# Interface variants of an antibody Fv against a Cupriavidus surface protein

The starting design is an antibody Fv that sits across a helix and the neighbouring strands of its target, an RT0821/Lpp0805 family surface protein from Cupriavidus. All structures and effects on binding described here are computed, not measured.

Target sequence: MNKAEKDELLRAINTLLDNGKDRTAAPWNYPAKGSRKEIKGTLTPLKTKTDQGQSCRQLNVRLQRAQQSGNWTGWFCKQSDGRWLSRSVSRD

Starting design: VH: EVKLVESGGGLVQPGGSLKLSCAASGITYFMIDFSWVRQTPEKRLEWVAYIDSFLGWTYYPDTVKGRFTISRDNAKNSLYLQMSSLRSEDTAMYYCAREEHIYRIYYVMDVWGAGTTVTVSS VL: DIQMTQSPSSLSASLGGKVTITCKASQDISNELAWYQHKPGKGPRLLIQYASTLLPDIPSRFTGSGSGRDYSFSISNLEPEDIAIYYCLQDYDGYTFGGGTQLEIK

Folding the sequences together gives this model.
């Protein structure tokens, strides 16, 4: 993925983590541009908890471009500046 | 805290092969890509390999394309550089580096290891 | 490939002084330019990216500027810890480093 593709994905993730419900899948895509094929994906918040005084949400990200795919699950925690950043979160 | 540690450097003859490793710690593996960069004896820095964290796309400059292969093992938190058909001009200190794309902030190769030395000599 | 021409290759200055290093790209790189400090025994340290944006914890005596093809990096109030090799990097299309500048303090 290039910088523009990553930036749009992260923007969509931050909006979803502010507003989306746990266990509700949200589609995301990046359109084909020039020789770069479309990226299709699904963003799914899974769990919400407080860790180290921050609001944290577990997110699943599934992406596909042509024959290549990726599947990631991990935690984002909301910072004082309002951004969601990925980090480890303690188990319950 | 992210930490990268390279290993696997050594002396090898021209035409030989060598596999470098980079052990990563403190990484959550979201939107974190990796590169290998080398410093030549003349103190020039040259990028030699890149791997995309999600889709697994790899990129190489023409100087090493077809001879070098970058790969990763996320379960082992490790990055690799397989080098083959080595030449004297591949002699360098080899660094692994990460780059991170955070919302509204992009960090180009912001964390580097201390390097591992490769010497290609007959 | 995008070529980066860095000048000078070496330079010497006094403590408390100021130095300026330049990089010229072979094409417009839209401010996608970074500056690195490299000391023996360590990996390079990212100081500045996107031409003028300091990384966290980098002192404000490091500055970057420029646009298009022409970029500059300056260090003011030079300290002994600034002895290093400095490199520019374009990250607009692939990665190309400048040839490096060895800074010495007399």
């Amino acid at each position: 993925m290039n910088k523009a593709e990553k930036d749009e994905l992260l923007r969509a993730i931050n909006t979803l983590l502010d507003n989306g419900k746990d266990r509700t899948a949200a589609p995301w895509n990046y359109p084909a541009k020039g020789s770069r094929k479309e990226i299709k994906g699904t963003l799914t918040p899974l769990k919400t908890k407080t860790d180290q005084g921050q609001s944290c949400r577990q997110l699943n990200v599934r992406l596909q471009r042509a024959q290549q795919s990726g599947n990631w699950t991990g935690w984002f925690c909301k910072q004082s500046d309002g951004r969601w950043l990925s980090r480890s979160v303690s188990r319950d | 805290e992210v930490k990268l540690v390279e290993s696997g450097g050594g002396l090898v003859q021209p035409g030989g092969s060598l596999k470098l490793s980079c052990a990563a710690s403190g990484i959550t593996y979201f939107m974190i890509d990796f590169s290998w960069v080398r410093q030549t004896p003349e103190k020039r820095l040259e990028w030699v390999a890149y791997i995309d964290s999600f889709l697994g796309w790899t990129y190489y400059p023409d100087t090493v394309k077809g001879r070098f292969t970058i790969s990763r093992d996320n379960a082992k938190n490790s990055l690799y550089l397989q080098m083959s058909s080595l030449r004297s001009e591949d002699t360098a200190m080899y660094y692994c580096a990460r780059e991170e794309h955070i919302y509204r902030i992009y960090y180009v190769m912001d964390v580097w290891g201390a390097g591992t030395t490769v010497t290609v000599s007959s | 490939d995008i070529q980066m021409t860095q000048s000078p290759s070496s330079l010497s200055a006094s403590l408390g002084g100021k130095v300026t290093i330049t990089c010229k790209a072979s094409q417009d790189i839209s401010n996608e330019l970074a500056w690195y400090q490299h000391k023996p025994g360590k990996g390079p340290r990212l100081l500045i990216q996107y031409a003028s944006t300091l990384l966290p914890d980098i002192p404000s005596r490091f500055t970057g500027s420029g646009s298009g093809r022409d970029y500059s990096f300056s260090i003011s109030n030079l300290e002994p810890e600034d002895i290093a090799i400095y490199y520019c990097l374009q990250d607009y299309d692939g990665y190309t480093f400048g040839g490096g500048t060895q800074l010495e303090i007399k």

Numbering runs sequentially along each chain and follows no antibody scheme. Heavy-chain Phe30 lies against target Leu10, Ile13, Val61, Trp72 and Phe76. The CDR-H2 loop covers target Met1 and the strands around Leu63, while heavy-chain Tyr103 in CDR-H3 spans the target helix and Arg83. Heavy-chain Asp33 forms a salt bridge with target Lys6, as light-chain Glu32 and Asp91 do with target Lys3.

Each design is built on and compared with the reference, the best design so far, which is initially the starting design.

## 1. Heavy-chain position 56

Under the change of heavy-chain glycine 56 to threonine, predicted affinity hardly moves. Both residues only graze target Gln68, so the added side chain appears to have little to engage. The reference stays.

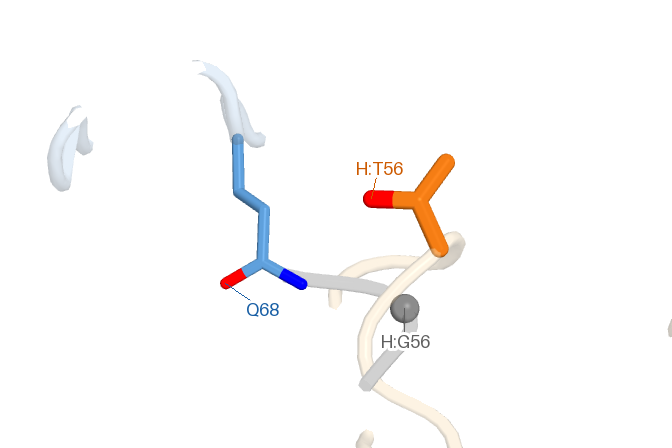
Heavy-chain glycine 56 to threonine beside target Gln68, with the old residue in gray, the new in orange and the target in blue. These views use one predicted model apiece and draw its polar contacts as dashes; the text follows the consensus of the predictions, so the two can differ.

## 2. Heavy-chain position 54

Changing heavy-chain phenylalanine 54 to valine pushes modelled binding neither way. The ring rests on target Val61, Leu63 and Trp72, whereas valine keeps only Leu63. The ring's wider reach apparently adds little. The change is not kept.

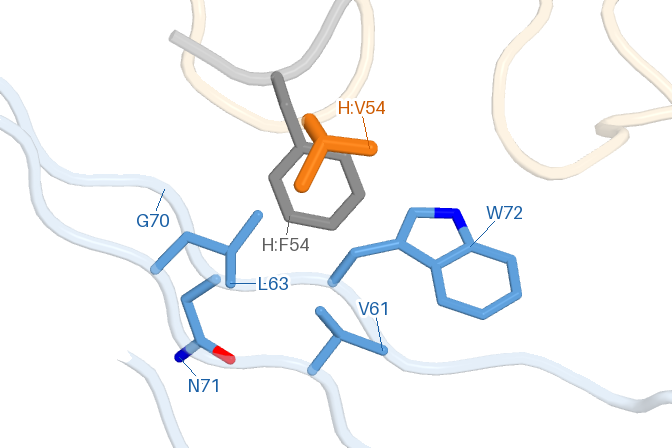
Heavy-chain phenylalanine 54 to valine, with target Val61, Leu63 and Trp72.

## 3. Heavy-chain positions 56, 102 and 104

With heavy-chain glycine 56 to serine, isoleucine 102 to serine and arginine 104 to lysine, the predicted interaction is preserved. Ser56 has no stable partner, Ser102 loosens the contact with target Leu85, and Lys104 only brushes target Arg83. New contacts may compensate: heavy-chain Tyr59 hydrogen-bonds to the target Met1 backbone, and heavy-chain Ile105 meets target Arg83. The reference stays.

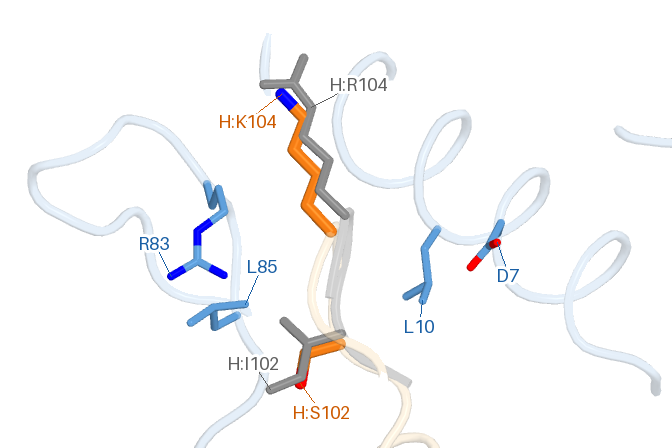
Heavy-chain isoleucine 102 to serine and arginine 104 to lysine, with target Leu10, Arg83 and Leu85.

## 4. Heavy-chain positions 29, 54 and 101

For heavy-chain tyrosine 29 to glycine, phenylalanine 54 to leucine and histidine 101 to tyrosine, the computed effect on binding is neutral. Position 29 loses its backbone hydrogen bond to target Trp72, Leu54 retains only that tryptophan, and Tyr101 keeps target Lys3 and Lys6 but not Leu10. Heavy-chain Tyr103 also loses its backbone bond to target Arg83. The contacts do not explain why these losses are tolerated. Nothing carries forward.

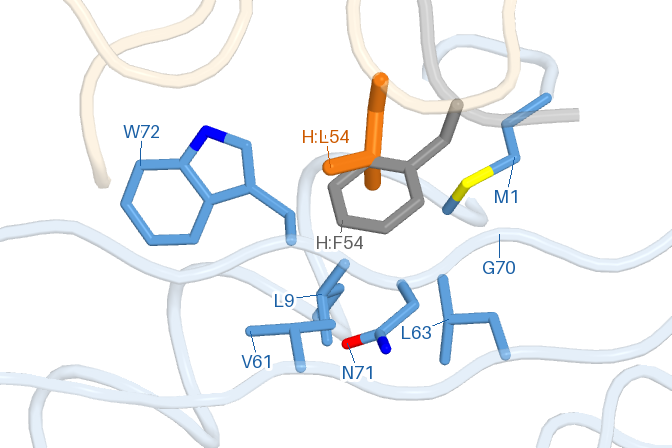
Heavy-chain phenylalanine 54 to leucine, with target Val61, Leu63 and Trp72.

## 5. Heavy-chain positions 54, 55 and 101

Under heavy-chain phenylalanine 54 to valine, leucine 55 to alanine and histidine 101 to glutamine, expected affinity stays about level. Val54 retains only target Val61, and Ala55 gives up leucine's broad packing. Gln101 leaves target Leu10 but hydrogen-bonds to the Lys3 backbone. Neighbours may offset the losses, as heavy-chain Trp57 reaches target Leu63 and Gln64 and heavy-chain Glu99 pairs with target Lys6. The reference is unchanged.

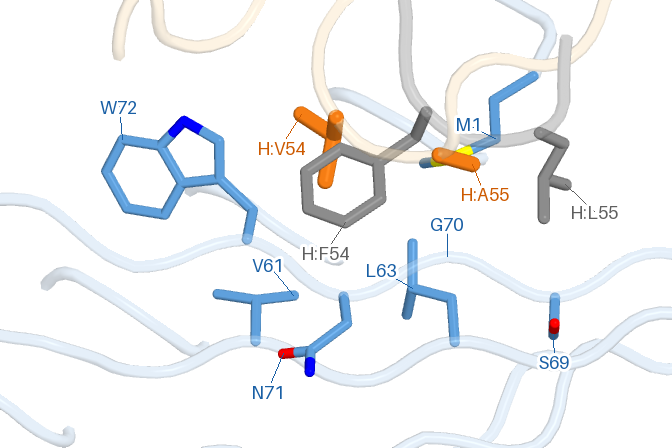
Heavy-chain phenylalanine 54 to valine and leucine 55 to alanine, with target Met1, Val61, Leu63, Ser69 and Trp72.

## 6. Heavy-chain positions 101 and 103

Changing heavy-chain histidine 101 to arginine and tyrosine 103 to serine pushes predicted binding downward. Arg101 trades packing against target Lys3, Lys6 and Leu10 for a salt bridge with Asp7. Ser103 loses tyrosine's coverage of target Leu10, Arg11, Asn14 and Arg83, along with the backbone bond to Arg83, and heavy-chain Ile102 leaves target Leu85. The lost packing probably outweighs the new charge pair, though neither change is isolated. Both are dropped.

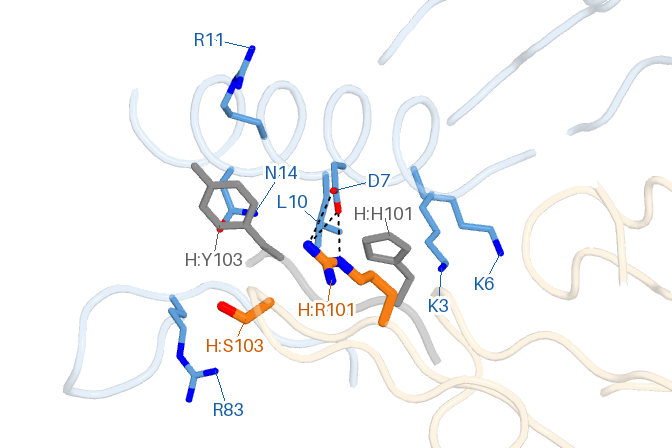
Heavy-chain histidine 101 to arginine and tyrosine 103 to serine, with target Lys6, Asp7, Leu10, Arg11 and Arg83.

## 7. Heavy-chain position 50

With heavy-chain tyrosine 50 to isoleucine, the modelled interaction is strengthened. Tyrosine hydrogen-bonds to target Lys6, while isoleucine makes no lasting target contact, so the benefit is probably indirect. Heavy-chain Trp57 now lies against target Leu63 and Gln64, and heavy-chain Tyr59 bonds to the target Met1 backbone. This design becomes the reference.

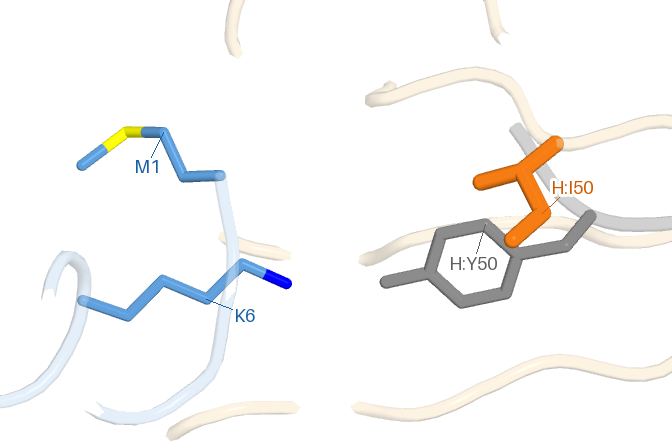
Heavy-chain tyrosine 50 to isoleucine, with target Met1 and Lys6.

## 8. Heavy-chain positions 54, 103 and 105

For heavy-chain phenylalanine 54 to isoleucine, tyrosine 103 to serine and isoleucine 105 to glutamate, the predicted effect is unfavorable. Ile54 keeps target Trp72 but loses Leu9 and Val61. Ser103 again makes only glancing contacts, and Glu105, like isoleucine, merely skims target Arg83. Heavy-chain Arg104 also comes near the like-charged target Arg11. Losing Tyr103, shared with design 6, is a plausible cause. The reference stays.

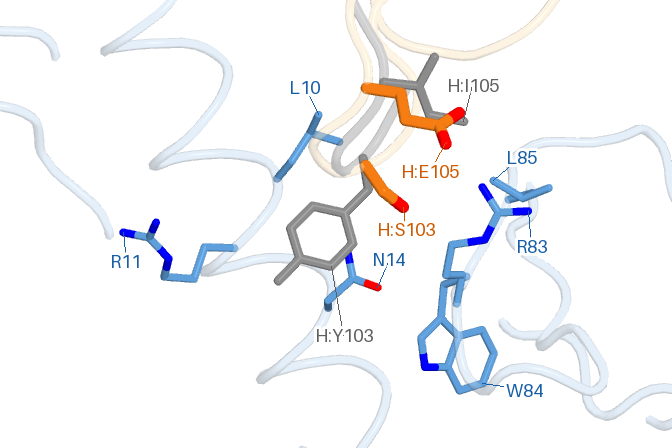
Heavy-chain tyrosine 103 to serine and isoleucine 105 to glutamate, with target Leu10, Arg11, Asn14 and Arg83.

## 9. Heavy-chain positions 29 and 57

Under heavy-chain tyrosine 29 to glycine and tryptophan 57 to glutamate, computed affinity moves upward. Trp57 spreads over target Met1, Leu63 to Arg65, Gln68 and Ser69. Glu57 covers less but forms a salt bridge with target Arg65 and a hydrogen bond to the Met1 backbone. Position 29 is marginal before and after, yet adjacent heavy-chain Phe30 gains contact with target Leu9 and Val61. Charge pairing and a more flexible CDR-H1 may both contribute. Both changes enter the reference.

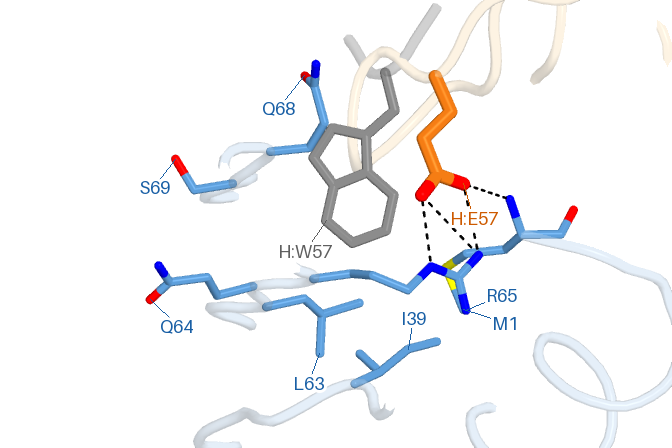
Heavy-chain tryptophan 57 to glutamate, with target Met1, Leu63, Arg65 and Gln68.

## 10. Heavy-chain position 54 and light-chain position 91

Changing heavy-chain phenylalanine 54 to serine and light-chain aspartate 91 to serine leaves predicted binding about where it is. Ser54 gives up the ring's packing around target Val61, Leu63 and Trp72. Ser91 keeps the backbone bond to target Lys3 and replaces the salt bridge with a hydrogen bond, which may be an adequate substitute. Neither change is kept.

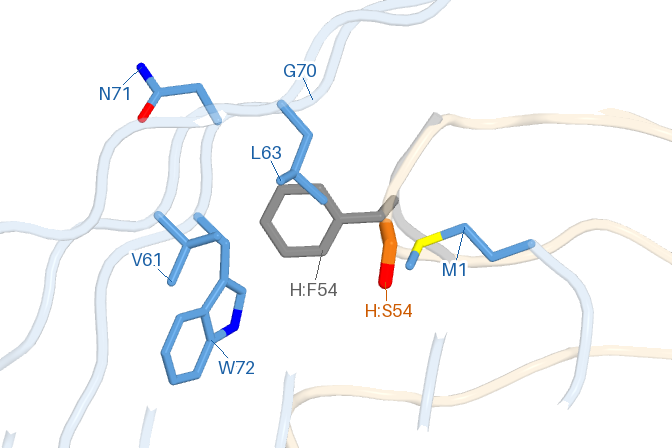
Heavy-chain phenylalanine 54 to serine, with target Val61, Leu63, Gly70 and Trp72.

## 11. Heavy-chain positions 50, 54 and 106

With heavy-chain isoleucine 50 to tyrosine, phenylalanine 54 to leucine and tyrosine 106 to isoleucine, the predicted interaction is strengthened. Tyr50 restores the hydrogen bond to target Lys6, Leu54 shifts from the target Trp72 region to Met1 while keeping Leu63, and Ile106 maintains contact with target Lys3. Heavy-chain His101 and Ile102 regain target Leu10 and Leu85, respectively.

No single change can take the credit. Given design 7, the preferred residue at position 50 may depend on its neighbours, which now include heavy-chain Glu57. This design becomes the reference.

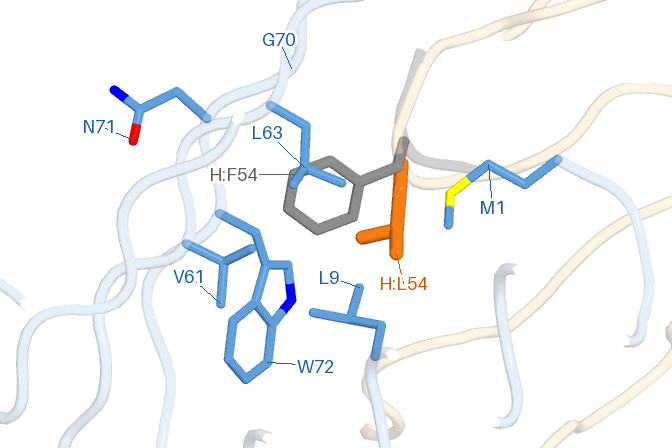
Heavy-chain phenylalanine 54 to leucine, with target Met1, Val61, Leu63 and Trp72.

## 12. Heavy-chain positions 54, 56 and 57

For heavy-chain leucine 54 to tyrosine, glycine 56 to tyrosine and glutamate 57 to tyrosine, the computed effect is strongly unfavorable. Tyr54 adds contact with target Lys6 and Leu9, and Tyr56 remains peripheral. Tyr57 loses the salt bridge to target Arg65 and the bond to Met1, while heavy-chain His101 leaves target Leu10. Lost polar pairing, perhaps compounded by crowding in the loop, could explain the large drop. The reference stays.

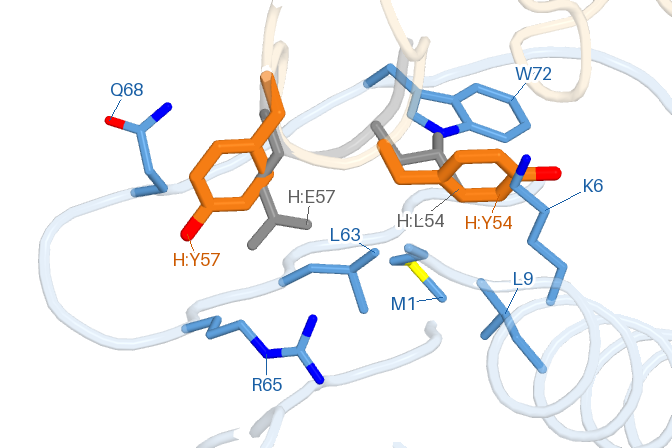
Heavy-chain leucine 54 to tyrosine and glutamate 57 to tyrosine, with target Met1, Lys6, Leu9, Leu63 and Arg65.

## 13. Heavy-chain position 57

Under heavy-chain glutamate 57 to tyrosine alone, predicted affinity moves downward. Tyrosine lies against target Arg65 and Gln68 and bonds to the Arg65 backbone, but the salt bridge and the Met1 bond disappear. Heavy-chain Leu55 also loses target Gln64. This suggests that charge serves position 57 better than aromatic bulk, and that the change explains part of the larger drop in design 12. Glu57 is retained.

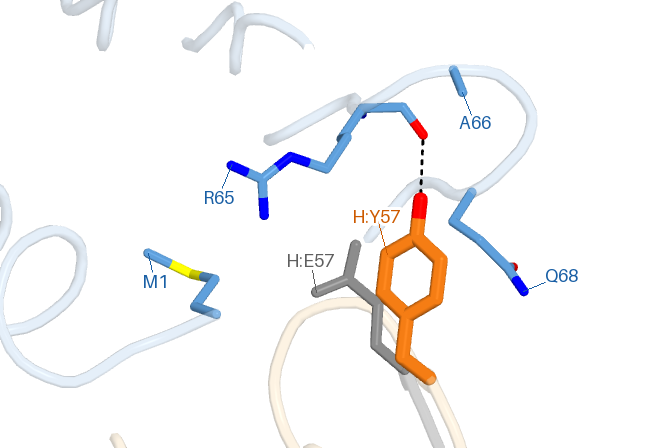
Heavy-chain glutamate 57 to tyrosine, with target Met1, Arg65 and Gln68.

## 14. Heavy-chain positions 29, 99 and 103

Changing heavy-chain glycine 29 to serine, glutamate 99 to aspartate and tyrosine 103 to aspartate pushes modelled binding downward. Position 29 stays marginal, and position 99 has no stable target partner in either form. Asp103 gains a salt bridge with target Arg83 but loses the backbone bond and the packing against Leu10, Arg11 and Asn14. The charge pair seems a poor substitute for the ring. Nothing carries forward.

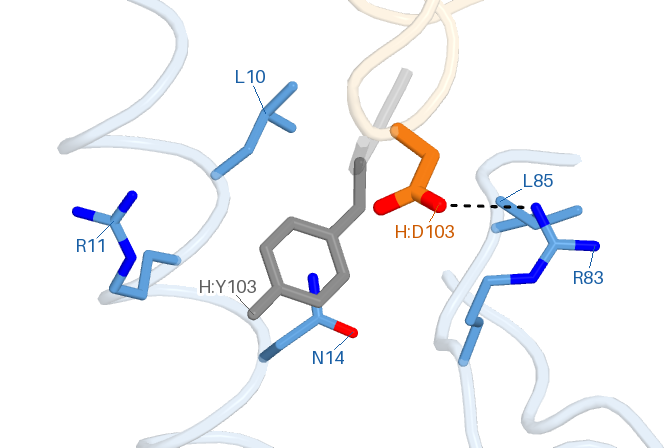
Heavy-chain tyrosine 103 to aspartate, with target Leu10, Arg11, Asn14 and Arg83.

## 15. Heavy-chain positions 29 and 54

With heavy-chain glycine 29 to valine and leucine 54 to phenylalanine, the predicted interaction is weakened. Val29 finds no steady partner, and Phe54 adds contact with target Lys6 and Leu9. Heavy-chain Phe30 meanwhile leaves target Leu9, Leu10 and Ile13 and meets Gly74. This loss of hydrophobic contact with the helix is a likely cost, and either change could cause it. The reference stays.

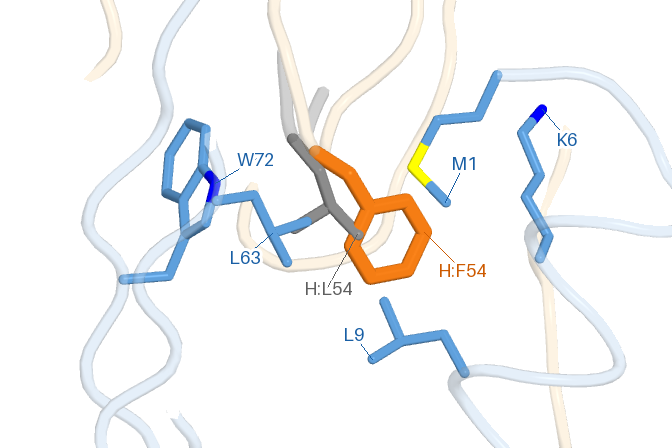
Heavy-chain leucine 54 to phenylalanine, with target Met1, Lys6, Leu9 and Leu63.

## 16. Heavy-chain position 54

For heavy-chain leucine 54 to methionine, the expected effect on binding is neutral. Both side chains rest against target Met1 and Leu63, consistent with their similar size and nonpolar character. Leu54 is retained.

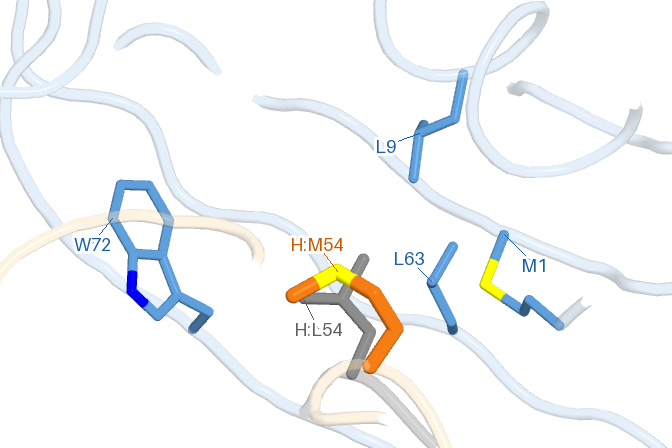
Heavy-chain leucine 54 to methionine, with target Met1 and Leu63.

## 17. Heavy-chain position 52

Under heavy-chain aspartate 52 to tyrosine, computed affinity falls. Aspartate hydrogen-bonds to the target Met1 backbone, whereas tyrosine only leans on Met1 and Lys6. Heavy-chain Leu54 also shifts from target Met1 to Trp72. A small hydrogen-bond acceptor appears to suit the target's N-terminus better than a bulky ring. The change is dropped.

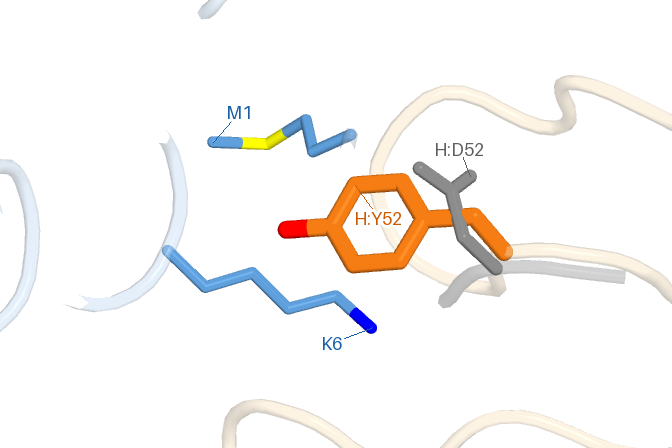
Heavy-chain aspartate 52 to tyrosine, with target Met1 and Lys6.

## 18. Heavy-chain position 56

Changing heavy-chain glycine 56 to asparagine pushes predicted binding in neither direction. Asparagine, like glycine, only brushes target Gln68. Heavy-chain His101 loses target Leu10 without evident cost. The reference stays.

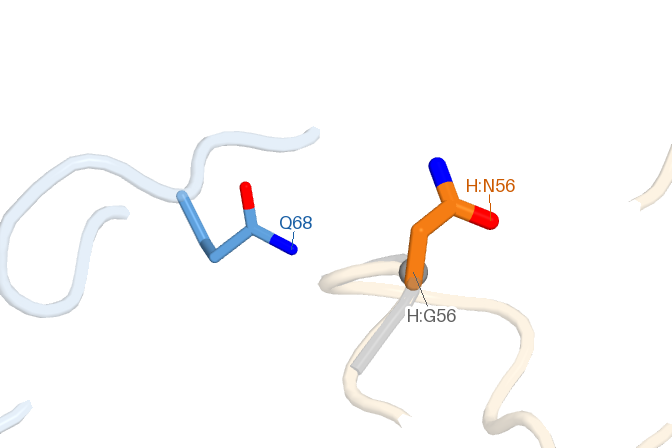
Heavy-chain glycine 56 to asparagine, with target Gln68.

## The final design and what the predictions favor

Design 11 is the best overall and is predicted to bind far better than the starting design. It carries heavy-chain tyrosine 29 to glycine, phenylalanine 54 to leucine, tryptophan 57 to glutamate and tyrosine 106 to isoleucine, with position 50 back at tyrosine. Its interface is modelled with confidence.

Final design: VH: EVKLVESGGGLVQPGGSLKLSCAASGITGFMIDFSWVRQTPEKRLEWVAYIDSLLGETYYPDTVKGRFTISRDNAKNSLYLQMSSLRSEDTAMYYCAREEHIYRIIYVMDVWGAGTTVTVSS VL: DIQMTQSPSSLSASLGGKVTITCKASQDISNELAWYQHKPGKGPRLLIQYASTLLPDIPSRFTGSGSGRDYSFSISNLEPEDIAIYYCLQDYDGYTFGGGTQLEIK

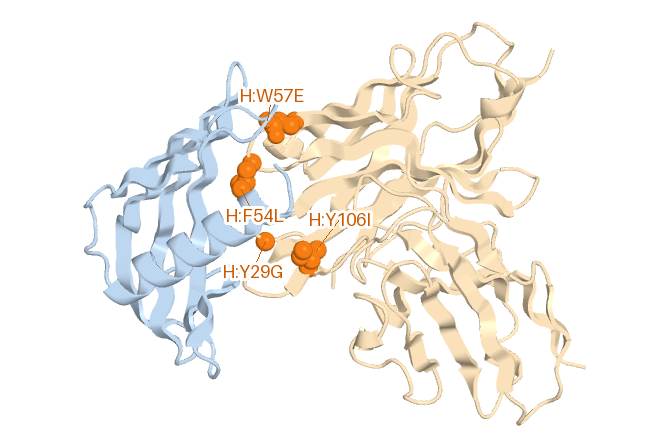
The final complex, with the target in pale blue, the binder in pale orange and the side chains that differ from the start as orange spheres.

The predictions favor aromatic packing against the target helix. Heavy-chain Phe30, supported by Met31, occupies the hydrophobic surface between helix and strands, and heavy-chain Tyr103 covers target Leu10, Arg11, Asn14 and Arg83. The evidence is indirect: Phe30 and Met31 are never varied, and every design lacking Tyr103 fares worse but also carries other changes.

Around this core, they favor acidic and hydrogen-bonding side chains. Single changes support heavy-chain Glu57 opposite target Arg65 and heavy-chain Asp52 at target Met1. Heavy-chain Asp33 and Tyr50 engage target Lys6, although the Tyr50 bond is dispensable in design 7. Light-chain Glu32 and Asp91 pair with target Lys3, and serine at 91 appears acceptable.

Heavy-chain position 54 is fairly tolerant, with leucine or methionine fitting the final interface, and position 56 accepts small polar residues. Glycine at heavy-chain 29 and isoleucine at 106 accompany gains but are never isolated. The predictions argue against tyrosine at heavy-chain 52 or 57, several new rings together in CDR-H2, small polar replacements for Tyr103, and changes that draw Phe30 off the target helix.